The site on this SCP2 domain-containing protein from Alphaproteobacteria mixes greasy side chains with amides, histidines and charges, spread over helices and loops. An antibody Fv has to cover the nonpolar patches without leaving their polar neighbours short of hydrogen bonds. All structures and outcomes here are model predictions, untested at the bench.

Target: MRERMRDGIAMAQTEKAPAGRQAQAAAQAVDEIETLLKAALTGDMSLGATLKFVHPGVDMLVIDGTKTPNEVHRRDVPADCTIHIDPVLNLNIFQRHIDQNVAFRQGHIRIVGDPTIVARLRPIMARNAGTVSD

Starting Fv: VH: QVQLVQSGAEVKKPGASVKVSCKGSGYTFIYSYMHWVRQAPGQRLEWIGEIFPFNGDARYNQKFKGRVTLTVDISASTAYMELSSLRSEDTAVYYCARQPGKGDYFDIWGQGTLVTVSS VL: DVVMTQSPLSLPVTPGEPASISCRSSQSLYWPVVGTFLNWYLQKPGQSPQLLIYGVSNRFSGVPDRFSGSGSGTDFTLKISRVEAEDVGVYYCMQNLHDPLTFGQGTKVEIK

HC and LC mark the binder's heavy and light chains, and residues without a prefix are the target's. Numbering is sequential along each chain, not by an antibody scheme. Each mutant is built on and compared with the current lead, initially the starting Fv.

## Mutant 1

HC D57→N + HC K102→S removes two charges. The aspartate rests against Q13, while the lysine hydrogen-bonds to the R96 backbone and lies along H97 and D99. For predicted binding, the pair is harmful. No reliable pose emerges to apportion the blame.

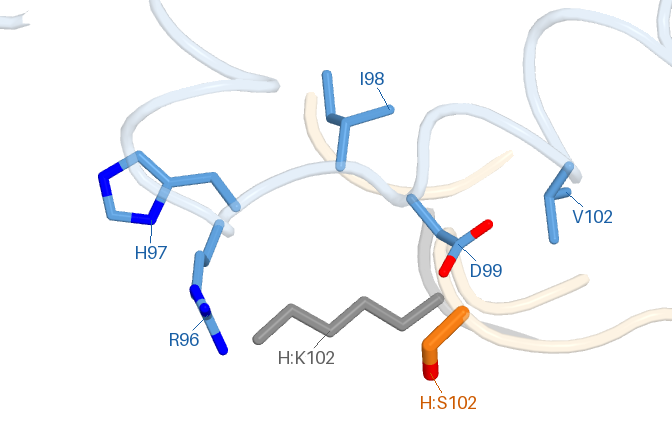
HC K102→S, old side chain gray and new orange, with target R96, H97 and D99 in blue. Dashes in these pictures mark polar contacts in a single prediction; only those that persist from model to model count as bonds in the text.

## Mutant 2

HC Y31→K replaces a CDR-H1 ring lying against N92, H97 and I98. The swap compromises predicted affinity. The new geometry is uncertain, but a flexible cation is probably a poor substitute for a flat aromatic surface.

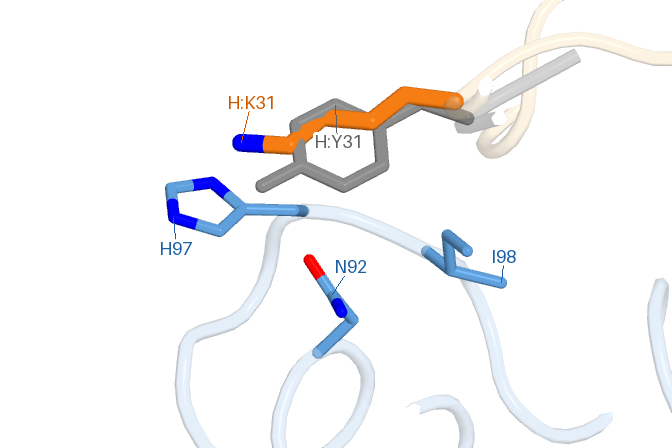
HC Y31→K beside target N92, H97 and I98.

## Mutant 3

HC D57→T puts a neutral, branched residue in place of the acid touching Q13. Scored against the target, it shows a computed loss in affinity. Without a dependable pose, the cause stays open.

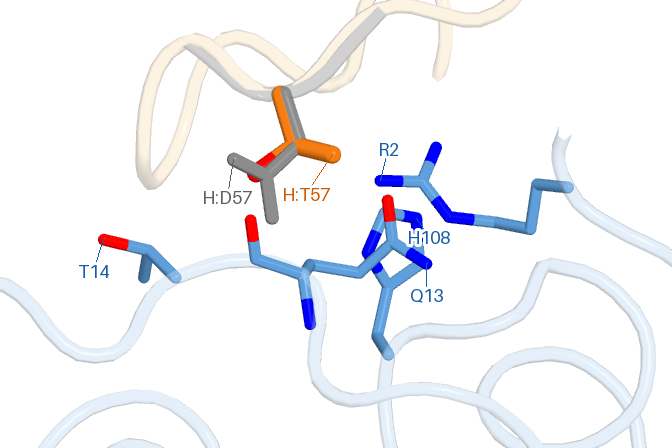
HC D57→T laid onto the earlier pose, near target Q13 and H108.

## Mutant 4

HC Y31→N + LC N96→E changes the ring against N92, H97 and I98, and a CDR-L3 residue with no lasting contact. The combination is predicted to harm binding. Its placement is unresolved, and either the missing ring or the added charge could be responsible.

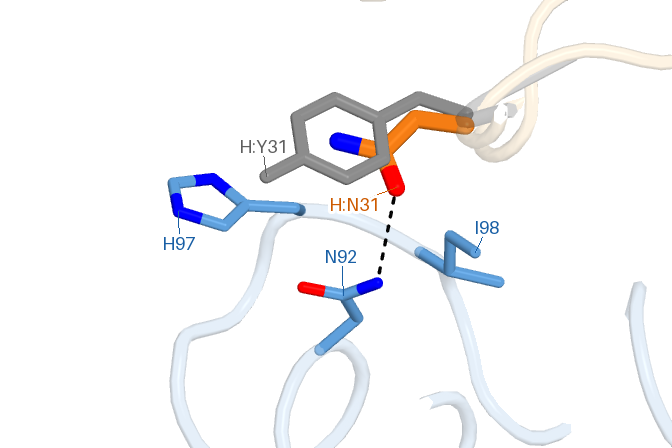
HC Y31→N with target N92, H97 and I98.

## Mutant 5

HC F54→Q + LC W31→S makes two aromatic positions polar. The phenylalanine covers V88 and L89, and the tryptophan meets M5. The pair boosts predicted affinity and becomes the current lead.

HC Q54 still touches V88 and hydrogen-bonds to N92 and the L89 backbone. LC S31 makes no stable contact, while HC E50 gains a hydrogen bond to H108. Glutamine plausibly suits this partly polar helix surface, though neither swap is tested alone.

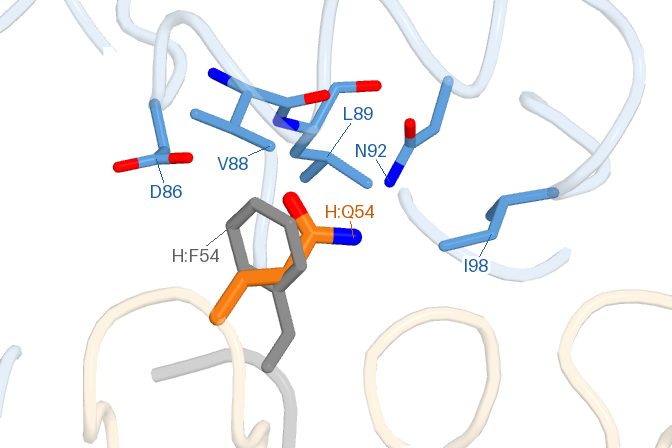
HC F54→Q among target V88, L89 and N92.

## Mutant 6

HC K102→S + HC G103→P alters adjacent CDR-H3 residues. The lysine engages H97 and the R96 backbone, and the glycine grazes V102. The computed result is a large loss in affinity. No trustworthy pose is available, but serine lacks lysine's reach and proline may distort the loop.

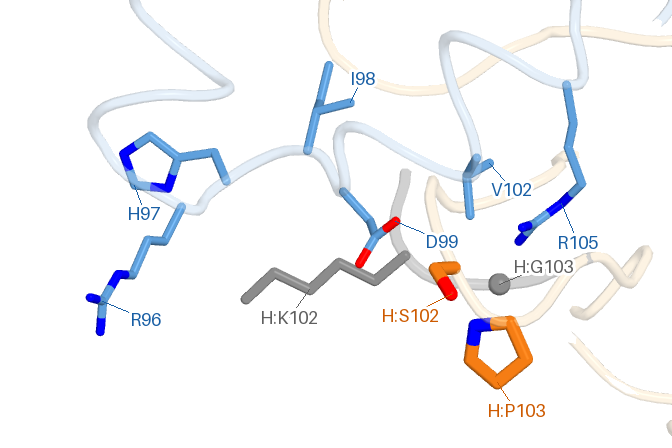
HC K102→S + HC G103→P laid onto the earlier pose, with target R96, H97 and V102.

## Mutant 7

HC Y31→K + HC G103→S replaces the tyrosine, which now touches N92 and hydrogen-bonds to H97, and the glycine beside V102. For modelled binding, this is very harmful. The structure is uncertain. The lysine swap has already fared badly alone, so serine's share is unknown.

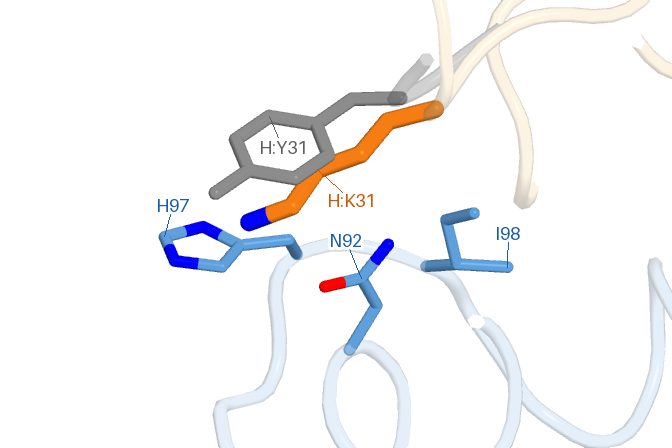
HC Y31→K laid onto the earlier pose, by target N92, H97 and I98.

## Mutant 8

HC Q54→N + HC G101→Y shortens the amide reaching V88, L89 and N92, and enlarges a glycine that bonds backbone to backbone with D99. The swaps severely compromise predicted affinity. With no settled pose, lost reach and crowding near D99 are only possibilities.

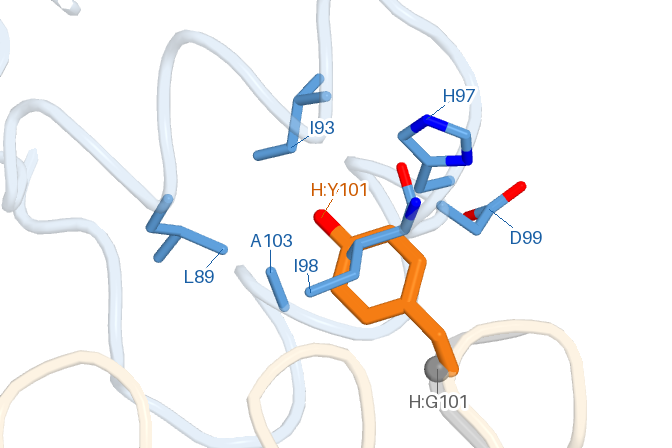
HC G101→Y laid onto the earlier pose, around target H97, I98 and D99.

## Mutant 9

HC N55→H + LC L97→E changes an asparagine resting on D86 and a leucine with no consistent partner. The variant shows a loss in expected affinity. The model cannot place it reliably, so contacts offer no explanation.

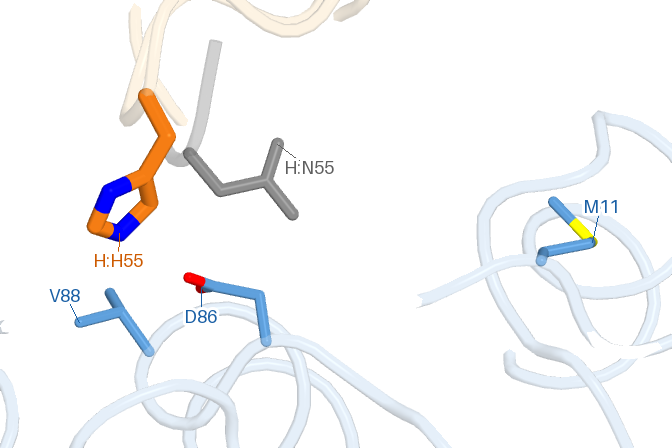
HC N55→H near target D86 and V88.

## Mutant 10

LC F37→S removes a CDR-L1 ring lying against R105. For predicted binding, the swap is highly beneficial, and it joins the current lead.

The serine has no steady partner, but LC V33 now meets N101. Removing bulk may let the loop settle better against the target helix, so an existing contact is not necessarily worth keeping.

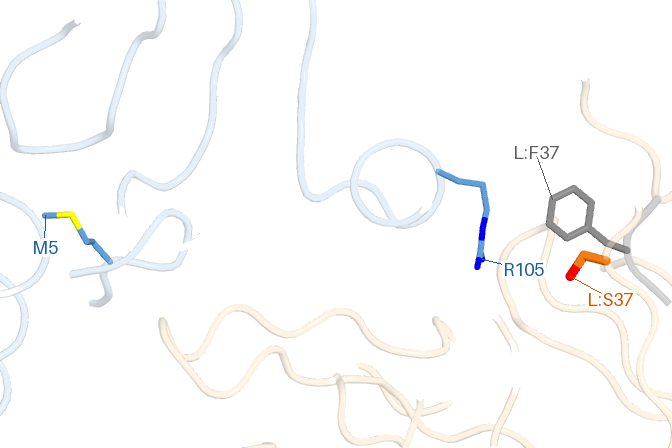
LC F37→S with target M5 and R105.

## Mutant 11

HC Y31→N, alone this time, replaces the ring that contacts N92 and hydrogen-bonds to H97. It sharply compromises computed affinity.

Asparagine still touches H97 but loses that bond and the N92 contact. A new hydrogen bond from HC E50 to Q106 does not compensate. The smaller side chain apparently cannot span the patch.

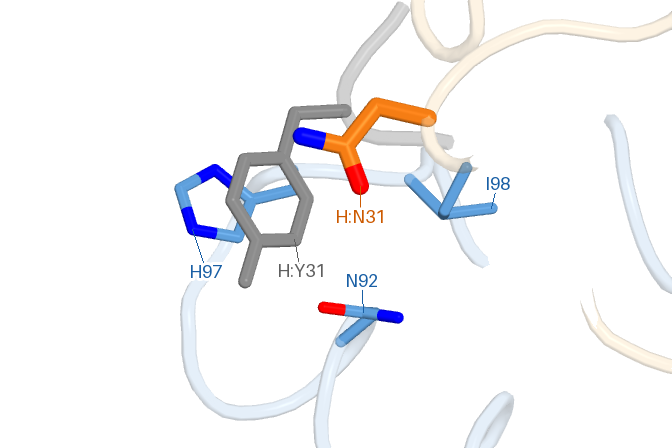
HC Y31→N facing target N92, H97 and I98.

## Mutant 12

HC N55→Y + LC V33→Y introduces two large rings. The asparagine brushes D86, while the valine touches N101 and F104 and bonds to N101 through its backbone. The prediction is a large loss in affinity. Crowding at either position is plausible, though no firm pose supports it.

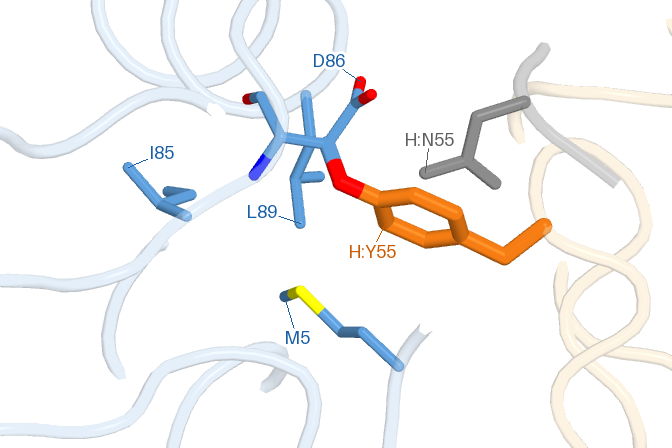
HC N55→Y near target I85, D86 and L89.

## Mutant 13

HC F52→L + HC D57→N changes a ring set against L89, I98 and H108, and an acid now just skimming H108. The pair is predicted to benefit binding greatly and becomes the current lead.

The pose shifts. Leucine keeps L89 and H108, asparagine still only skims H108, and HC Q54 loses its bond to the L89 backbone. These contacts do not explain the gain. A smaller hydrophobe may seat better, or shedding the charge may help.

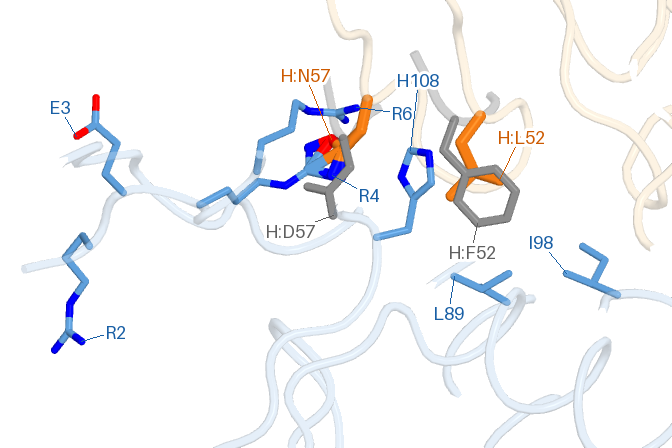
HC F52→L + HC D57→N with target L89, I98 and H108.

## Mutant 14

HC I30→T + HC Y31→S shrinks an isoleucine loosely touching V88, N92 and I98, and the tyrosine on N92 and H97. The swaps badly compromise modelled affinity.

In a shifted pose, the HC T30 backbone bonds to N92, but serine makes only glancing contacts. Hydrogen bonds from HC Q54 to N92 and from the LC N96 backbone to R105 disappear. Losing the ring likely contributes, as earlier single swaps suggest.

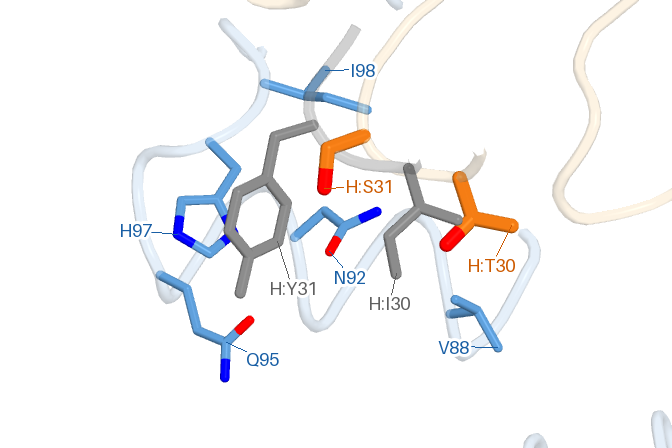
HC I30→T + HC Y31→S beside target V88, N92, H97 and I98.

## Mutant 15

HC N55→K + LC L97→E puts charges at positions touching D86 and R105, respectively. Scored against the target, the variant loses predicted affinity.

The binder moves. Lysine stays against D86, glutamate forms a salt bridge with R2 instead of contacting R105, and LC S37 gains a hydrogen bond to R105. The new polar contacts may not repay the cost of desolvating the charges and losing leucine's packing.

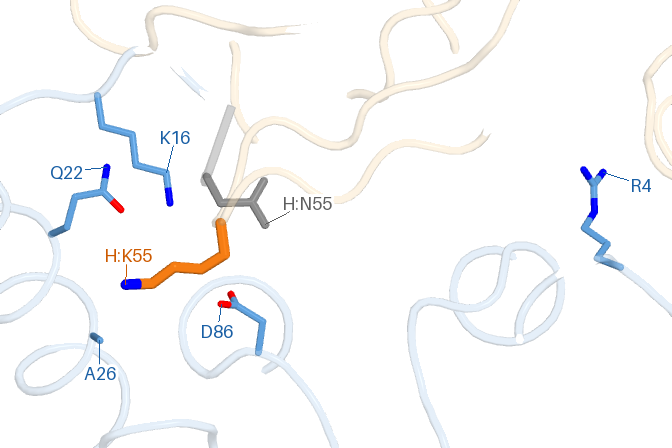
HC N55→K with target D86, R4 and K16.

## Mutant 16

HC Y33→S + HC R59→N shortens side chains resting on H108 and Q106, respectively. For predicted binding, this is very harmful.

The pose changes, with serine meeting V102 and asparagine scarcely reaching R105 and Q106. HC E50 loses its bond to H108, HC L52 leaves L89, and LC V33 loses its backbone bond to N101. One or both long side chains may brace the wider interface.

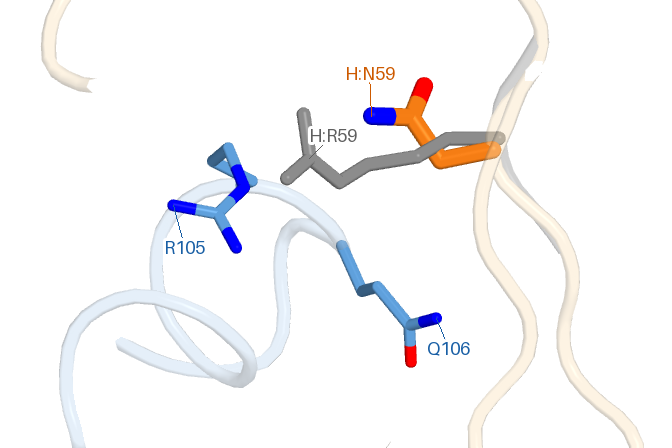
HC R59→N by target R105 and Q106, with the old binder laid onto the new pose.

## The resulting design

Mutant 13 is the best overall, with predicted binding far better than the start and a confidently modelled interface. It carries HC F52→L + HC F54→Q + HC D57→N + LC W31→S + LC F37→S.

Final Fv: VH: QVQLVQSGAEVKKPGASVKVSCKGSGYTFIYSYMHWVRQAPGQRLEWIGEILPQNGNARYNQKFKGRVTLTVDISASTAYMELSSLRSEDTAVYYCARQPGKGDYFDIWGQGTLVTVSS VL: DVVMTQSPLSLPVTPGEPASISCRSSQSLYSPVVGTSLNWYLQKPGQSPQLLIYGVSNRFSGVPDRFSGSGSGTDFTLKISRVEAEDVGVYYCMQNLHDPLTFGQGTKVEIK

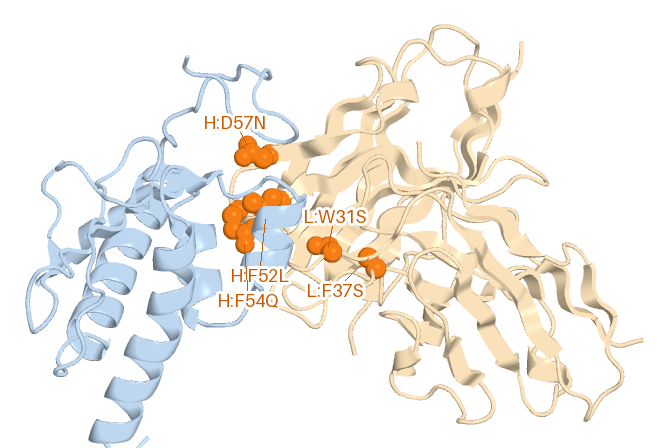
The final complex, target pale blue and binder pale orange, with side chains that differ from the start as orange spheres.

The predictions favor tyrosine at HC 31, spanning N92 and H97, and a small serine over phenylalanine at LC 37. Single swaps support both. Paired swaps suggest leucine at HC 52 against L89 and H108, glutamine at HC 54 reaching N92, and asparagine at HC 55 and HC 57. They also favor keeping HC Y33 on H108 and HC R59 on Q106.

In CDR-H3, the preference is for glycine at HC 101 and HC 103, around a lysine that reaches the R96 backbone. HC E50 and HC Q99 supply hydrogen bonds to H108 and Q106. Aliphatic LC V33, LC V34 and LC L97, with the amide of LC N96, cover the helix from N101 to R105.

The predictions argue against shrinking HC Y31, putting threonine at HC 57, stiffening or crowding CDR-H3, and adding a charge merely because an opposite one lies nearby.